Side-chain changes in a minibinder directed at a bacterial UPF0303 protein

The target was the bacterial UPF0303 protein SAMN04515647_3469.

Target sequence: MAKLTDLNDTDLLAELSAHEEDLRFETFSVADAHEVGRRLVALAEKRSLSIAIDITCGDHCLFHMALKGTSPDNAQWILRKRRVVNRFHHSSLFMGATCRLAGQSLEQKYMLPDNQFAAHGGAFPIRLKDGAVIGTVTVSGLPQIEDHALVVEVLQDYLKAS

Starting sequence of the 70-residue minibinder: SEEEREARRIRRELLEFLRRVREAGGSAPPGGVPWPMVDLVAAAVERADPKSLRQASQLLSAHARRRAAR

The predicted pose of the binder on its target:
Amino acid sequence: MAKLTDLNDTDLLAELSAHEEDLRFETFSVADAHEVGRRLVALAEKRSLSIAIDITCGDHCLFHMALKGTSPDNAQWILRKRRVVNRFHHSSLFMGATCRLAGQSLEQKYMLPDNQFAAHGGAFPIRLKDGAVIGTVTVSGLPQIEDHALVVEVLQDYLKAS
Amino acid sequence: SEEEREARRIRRELLEFLRRVREAGGSAPPGGVPWPMVDLVAAAVERADPKSLRQASQLLSAHARRRAAR
Repeated sequence: MAKLTDLNDTDLLAELSAHEEDLRFETFSVADAHEVGRRLVALAEKRSLSIAIDITCGDHCLFHMALKGTSPDNAQWILRKRRVVNRFHHSSLFMGATCRLAGQSLEQKYMLPDNQFAAHGGAFPIRLKDGAVIGTVTVSGLPQIEDHALVVEVLQDYLKAS
Repeated sequence: SEEEREARRIRRELLEFLRRVREAGGSAPPGGVPWPMVDLVAAAVERADPKSLRQASQLLSAHARRRAAR
């Protein structure tokens, strides 16, 4: 399986779409959010990564942790990435790739205000089997494809074992 | 030219896809194509230049191949 960084944007979009179809929850509880969060922390510690993690459903922050080496700027990136998922119900990397293919920024294409969205990898929808998007899992601190890949890796392992 | 003929063929195929989207009447697009990809296809048909048309065709093909590999 090719790394996401090796894919052109059309193949990347196809891969990201498949992950969004596959990575769905039957239910999503507070306990699920805490376990996903703990796994992201554990993986980051194992790999010596400096990331901030946020898992939020609507107005309800279920998990938020800033690991060593992060700053308040990471929390701002989380908010901007999360807004993309909440607005479009696709990952922030998916929307970024669509914008690159369109040759427009997200703000130009959708007539959005500057500096409120970040169409960059790291925010992923918490999607139910019926398609409803109820929240986000977001990471900030790595290059954007790596932020995204870390979230997907944890979700793939979590849902495979569950 | 050959490029122009290919572009016209692709445009017809993309128009057929968009017709099927309209026939679905607000239901999920054919083949599970996400709406932002439908928007990219529609924009390519509007522009009608060979590069945009080829890109949209490649996008739909890549999507179909990835779903078939699941």

All structures and effects on binding described here were predicted by computation, not measured.

1. H63L/R67Y made the modelled interaction far weaker than that of the starting design, which remained the reference. In the binder's third helix, His63 had grazed target Ala14, Ser17 and Glu21, and Arg67 had formed a salt bridge with that glutamate. The variant could not be placed reliably on the target. Removing a positive charge beside an acidic residue was a plausible cause, although the leucine may also have contributed.

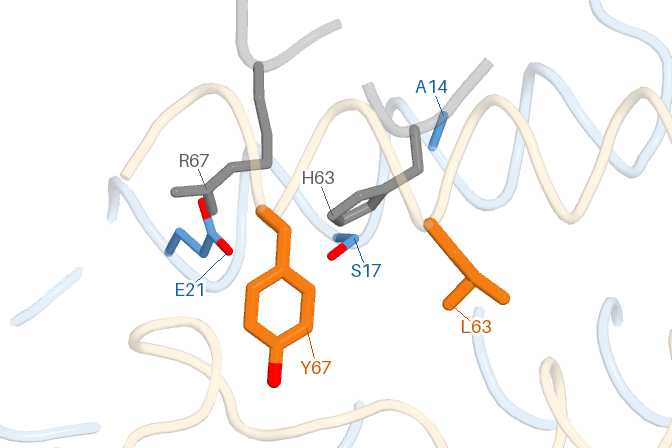
H63L/R67Y overlaid on the earlier pose, with old side chains in gray, new ones in orange, and target Ala14, Ser17 and Glu21 in blue. Here and below, any dashes link polar atoms that lie close in one sampled model; the description keeps to bonds found in a majority of the models.

2. L15K/R66V improved predicted binding, and the variant became the reference. In the binder's third helix, Val66 still lay against target Ala14 and Glu15 but gave up the arginine's salt bridge to Glu15 and its contact with Ala18. Binder Arg70 gained packing against target Ala18 and Asp22, suggesting that the compact valine left it room. Position 15, in the binder's first helix, made no lasting contact before or after.

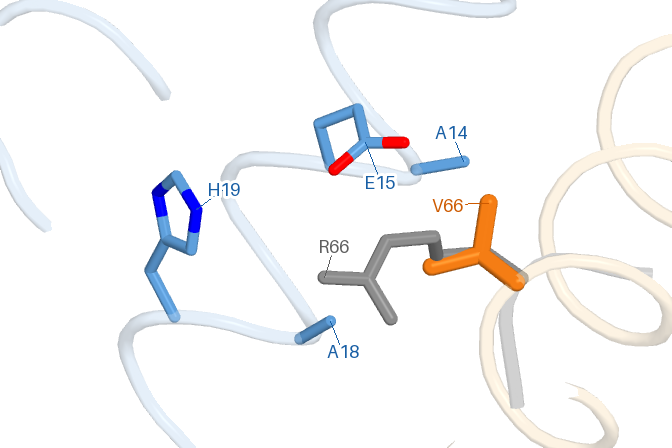
R66V beside target Ala14, Glu15, Ala18 and His19.

3. With M37Q/L40A/A62G, the modelled interface deteriorated sharply, leaving no dependable bound structure. In the binder's second helix, Met37 had rested on target Leu13, and Leu40 on target Thr98, Leu101 and Ala102. A polar glutamine and a short alanine probably covered this largely nonpolar surface poorly. Binder Ala62 had only brushed the target, but glycine there may have loosened the third helix.

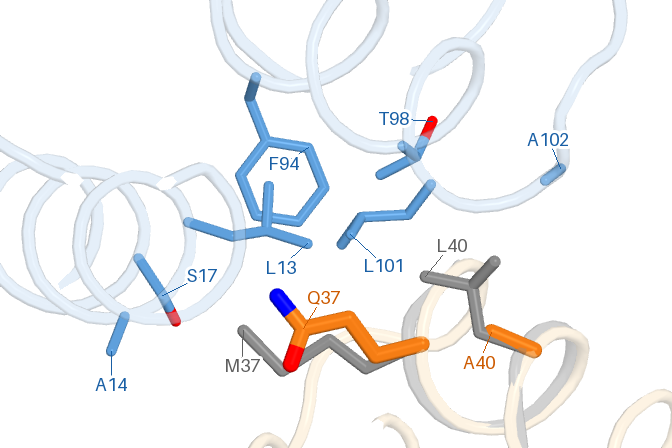
L40A and M37Q overlaid on the earlier pose, near target Leu13, Phe94, Thr98, Leu101 and Ala102.

4. The D39W/V66K/R70Y variant was predicted to bind much more weakly, and its placement was uncertain. Arg70, at the binder's C-terminus, had formed salt bridges with target Glu21 and Asp22, which tyrosine could not reproduce. Lysine also put a long, charged side chain back at binder position 66, while tryptophan added bulk to the second helix, where Asp39 had made no regular contact. Any of these could have been costly.

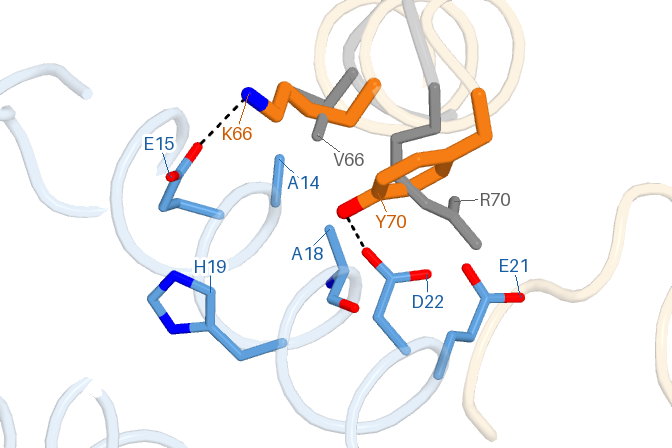
R70Y and V66K with target Ala14, Glu15, Ala18, Glu21 and Asp22.

5. P36H/M37L greatly reduced predicted binding. Near the start of the binder's second helix, Pro36 had sat against target His90 and Phe94, and Met37 against target Leu13. No trustworthy arrangement emerged for the variant. The imidazole ring or the branched leucine may have fitted badly, but their effects could not be separated.

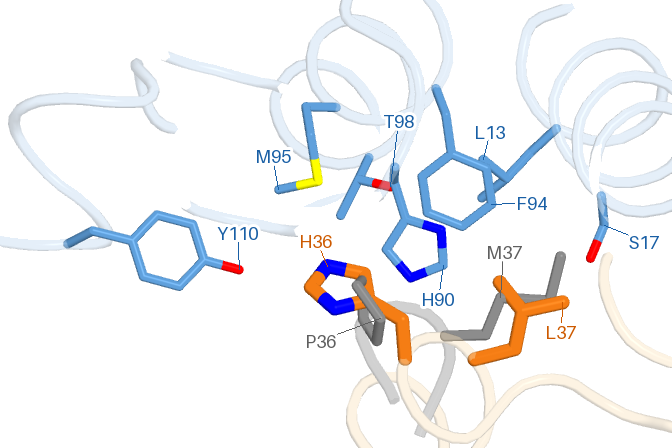
P36H/M37L among target Leu13, His90, Phe94 and Met95.

6. After R65L/R70E, the modelled interaction became far weaker, with no well-defined complex. Leucine removed the salt bridge from Arg65, in the binder's third helix, to target Asp11. Glutamate at the binder's terminus reversed the charge that had faced target Glu21 and Asp22. Lost attraction and new repulsion along this acidic helix offered a likely explanation.

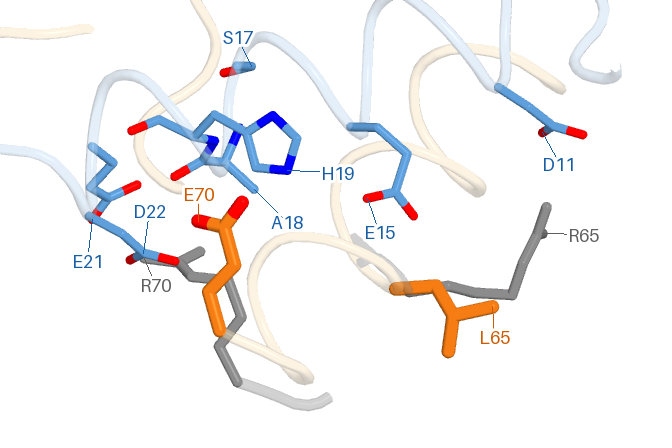
R65L/R70E superposed on the earlier pose, with target Asp11, Glu21 and Asp22.

7. P36L/Q55Y reduced predicted binding. Binder Leu36 kept the proline's contacts with target His90 and Phe94 and added Met95, while binder Gln58 gained contact with target Thr10. In the binder's third helix, however, Gln55 had packed against target Leu101, whereas Tyr55 only skimmed Leu101 and Thr10. The rigid ring may have suited this site less well, and the added contacts were evidently not enough to compensate.

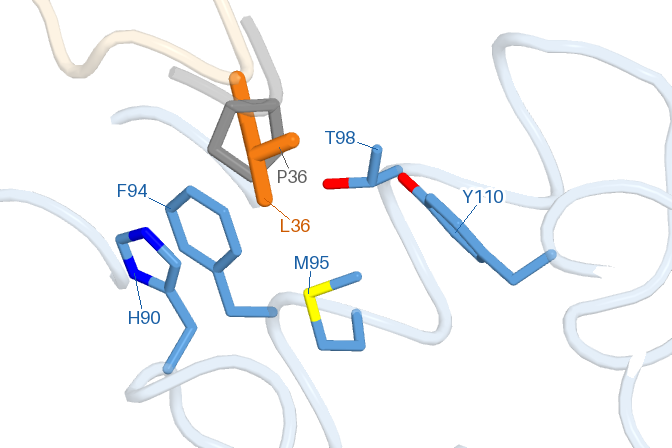
P36L beside target His90, Phe94 and Met95.

8. P34K/P36T/L59V caused a large deterioration of the modelled interface, and the binder's position was unresolved. Pro34, in the loop before the binder's second helix, had joined Pro36 in covering target Phe94. Leu59, in its third helix, had lain against target Thr10 and Leu13. More polar residues at the first site and a shorter one at the second probably disturbed nonpolar packing.

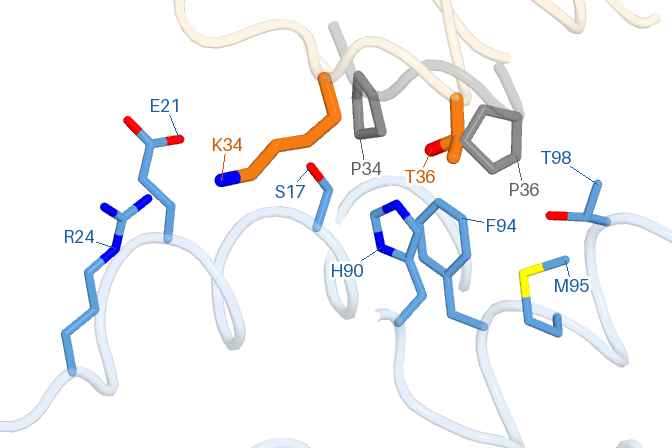
P34K and P36T with target Glu21, Arg24, His90 and Phe94.

9. The P29S/P36E variant was predicted to bind more tightly and became the reference. Binder Glu36 formed a hydrogen bond to target His90, preserved packing with His90 and Phe94, and extended it to Met95 and Thr98. Glutamate seemed suited to this mixed surface because it combines a nonpolar stem with a hydrogen-bonding tip. Binder loop position 29 had no persistent target contact, although an indirect benefit from serine remained possible.

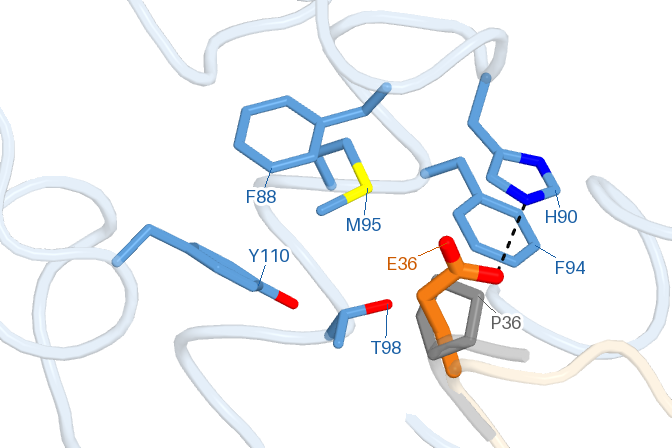
P36E with target His90, Phe94, Met95 and Thr98.

10. Q55M/R70A left predicted binding far below that of the reference, with no credible docking arrangement. Binder Arg70 had packed against target Ala18 and Asp22 and paired with the aspartate's charge, and alanine had neither the reach nor the charge to do the same. Methionine may also have altered the fit of binder position 55 against target Leu101.

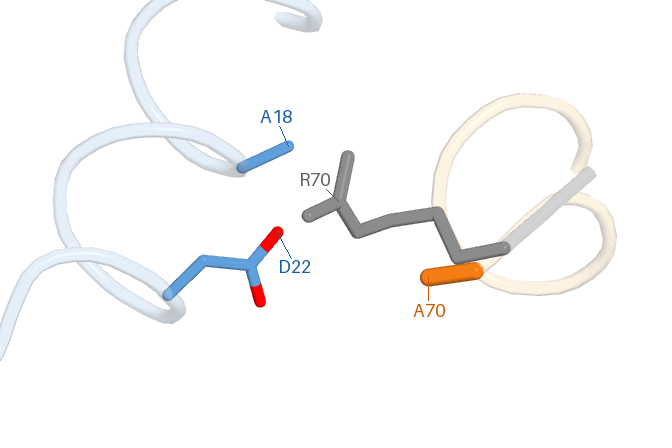
R70A overlaid on the earlier pose, next to target Ala18 and Asp22.

11. With S29P/V66Y, the modelled interaction grew weaker. Binder Tyr66 retained the valine's contacts with target Ala14 and Glu15 and also reached Asp11, while the restored proline in the binder loop did not engage the target. The contacts therefore did not explain the decline, which could have come from either change.

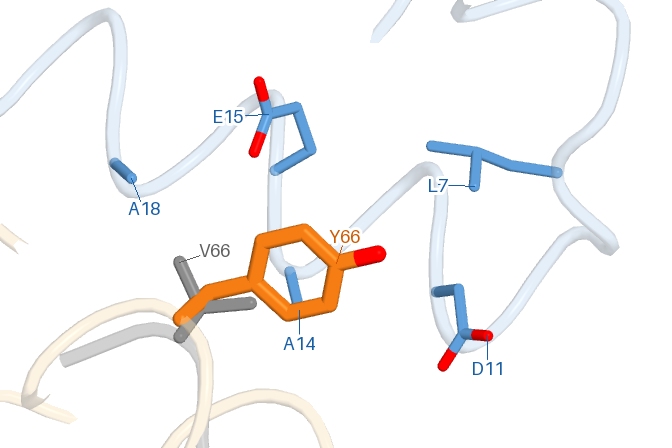
V66Y near target Asp11, Ala14, Glu15 and Ala18.

12. E36V/R70M left predicted binding essentially unchanged, and the reference was retained. Binder Val36 lost the hydrogen bond to target His90 and packed only against Phe94 and Thr98. Binder Met70 formed no salt bridge but lay along target Ala18 and Glu21, and binder Met37 gained contact with target Phe94. Nonpolar packing may have offset the polar losses, so neither the hydrogen bond nor the terminal charge appeared indispensable.

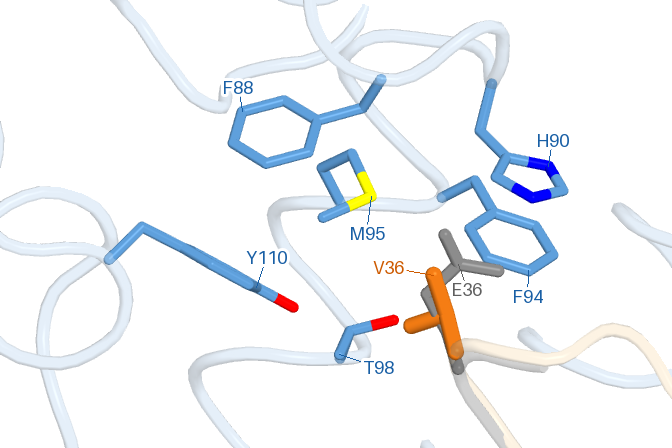
E36V beside target His90, Phe94, Met95 and Thr98.

13. Under Q55M/L59Y, the modelled interface deteriorated severely, and no reliable complex was obtained. Binder Gln55 had contacted target Leu101, and binder Leu59 had fitted against target Thr10 and Leu13, where tyrosine may have been too large. Q55M had also featured in the steep decline of round 10, so it could equally have been responsible.

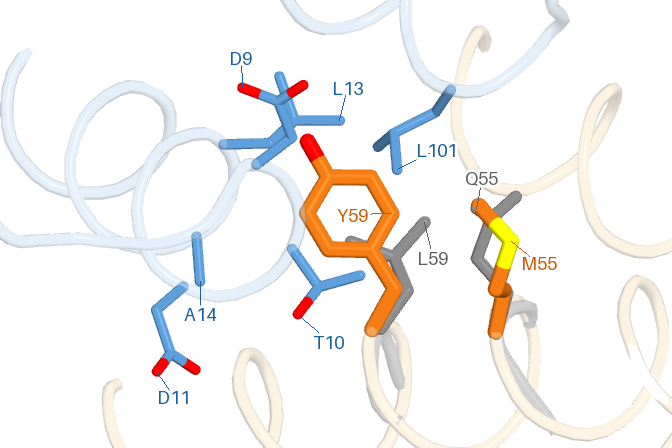
Q55M/L59Y superposed on the earlier pose, with target Thr10, Leu13 and Leu101.

14. The E36A/L59A/R67K variant was predicted to bind far more weakly and had no settled position on the target. The alanines cut back binder side chains that had reached target His90 and Phe94 from position 36, and target Thr10 and Leu13 from position 59. These truncations seemed likelier causes than the charge-preserving R67K, since binder Arg67 by then only grazed target Glu21.

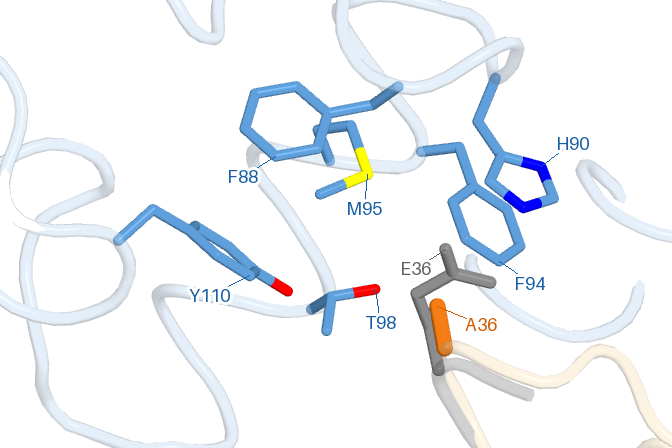
E36A with target His90, Phe94, Met95 and Thr98.

15. E36M/L40R/L59S reduced predicted binding drastically, leaving the bound geometry in doubt. Arginine brought a charge to where binder Leu40 had met target Thr98, Leu101 and Ala102, and a small polar serine replaced the leucine covering target Thr10 and Leu13. Methionine also lacked the carboxylate that had bonded to target His90, though round 12 suggested that this loss could be tolerated.

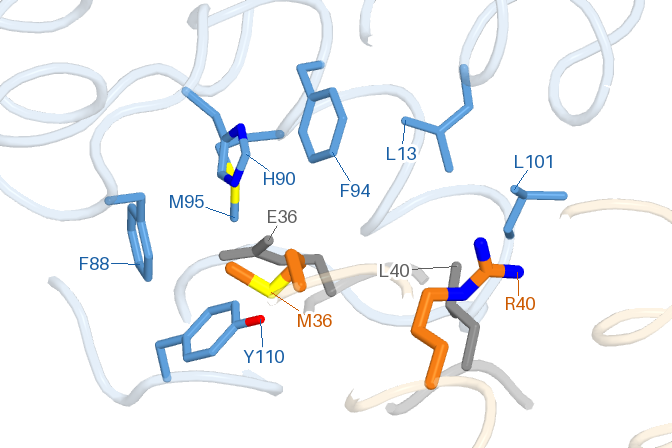
E36M and L40R among target Leu13, His90, Phe94, Met95 and Leu101.

16. W35R/D39E/R54Q made the modelled interaction stronger, and all three changes entered the reference. In the binder's second helix, the longer Glu39 just reached target Tyr110, where aspartate had made no consistent contact. Binder positions 35 and 54, in the second and third helices, had no stable target partner before or after. So faint a new contact hardly explained the gain, which may have arisen within the binder itself.

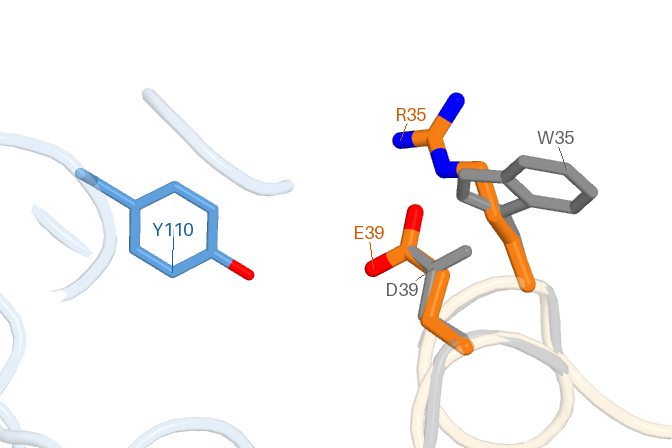
D39E and W35R shown with target Tyr110.

17. Following E36L/L59V/R70Q, predicted binding was reduced. Binder Leu36 kept target Phe94 and Met95 but lost His90, and the shorter Val59 kept target Thr10 but lost Leu13. Binder Gln70 merely brushed target Ala18 and Asp22, whereas arginine had formed salt bridges with Glu21 and Asp22. A new contact from binder Gln58 to target Thr10 apparently did not make up for these losses.

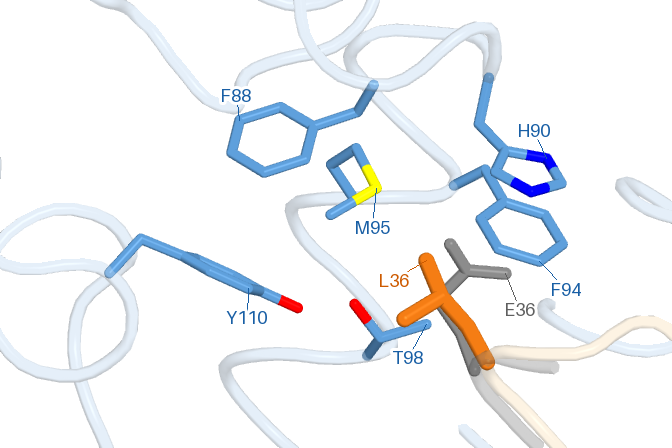
E36L near target His90, Phe94 and Met95.

18. S27G/P30L made no appreciable difference to predicted binding and was not carried forward. Both positions lay in a binder loop and made no sustained target contact in either form, which was consistent with the neutral outcome. Binder Arg70 lost its packing against target Glu21 without evident cost.

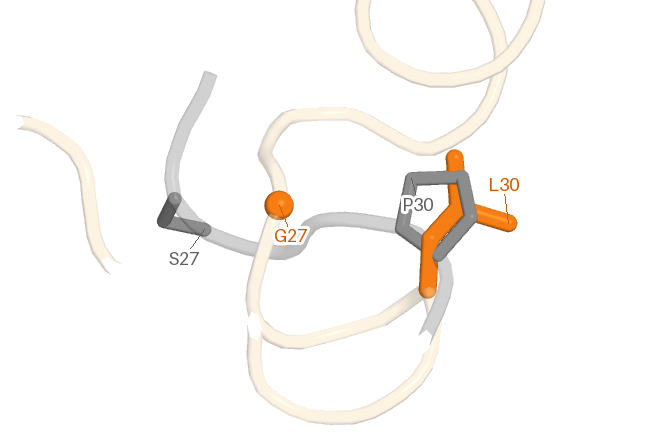
S27G/P30L, with the old binder overlaid on the new pose and no target residue close enough to be drawn.

The best design overall was that of round 16, which combined L15K/R66V, P29S/P36E and W35R/D39E/R54Q. It was predicted to bind far more tightly than the starting design, and its interface was modelled with confidence.

Final sequence: SEEEREARRIRRELKEFLRRVREAGGSASPGGVPREMVELVAAAVERADPKSLQQASQLLSAHARVRAAR

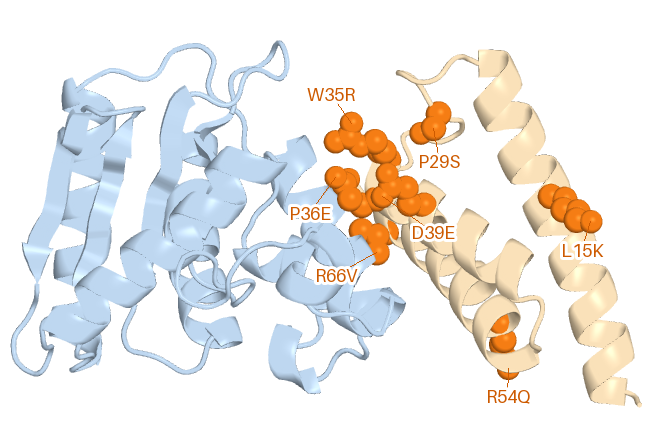
The final complex, with the target in pale blue, the binder in pale orange and the side chains that differ from the start as orange spheres.

Because every round combined changes, the preferences at individual positions remained inferences. The predictions favored close coverage of the target's largely nonpolar surface, with binder Pro34 on target Phe94, Met37 on target Leu13, Leu40 on target Leu101 and Ala102, and Leu59 on target Thr10 and Leu13. Binder Gln55 also lay against target Leu101, and binder Arg47 hydrogen-bonded to the backbone of target Ala102. At binder position 36 they favored glutamate, which packed against target Phe94 and Met95 while bonding to His90, although valine was tolerated alongside R70M.

Along the target's acidic helix, the predictions favored binder Arg65 opposite target Asp11, a compact Val66 against target Ala14 and Glu15, and a long side chain at position 70, either arginine pairing with target Glu21 and Asp22 or, in one combination, methionine. They disfavored variants that replaced binder Leu40, Gln55 or Leu59, put a large residue at position 66, or made the terminal residue small, acidic, aromatic or polar but uncharged.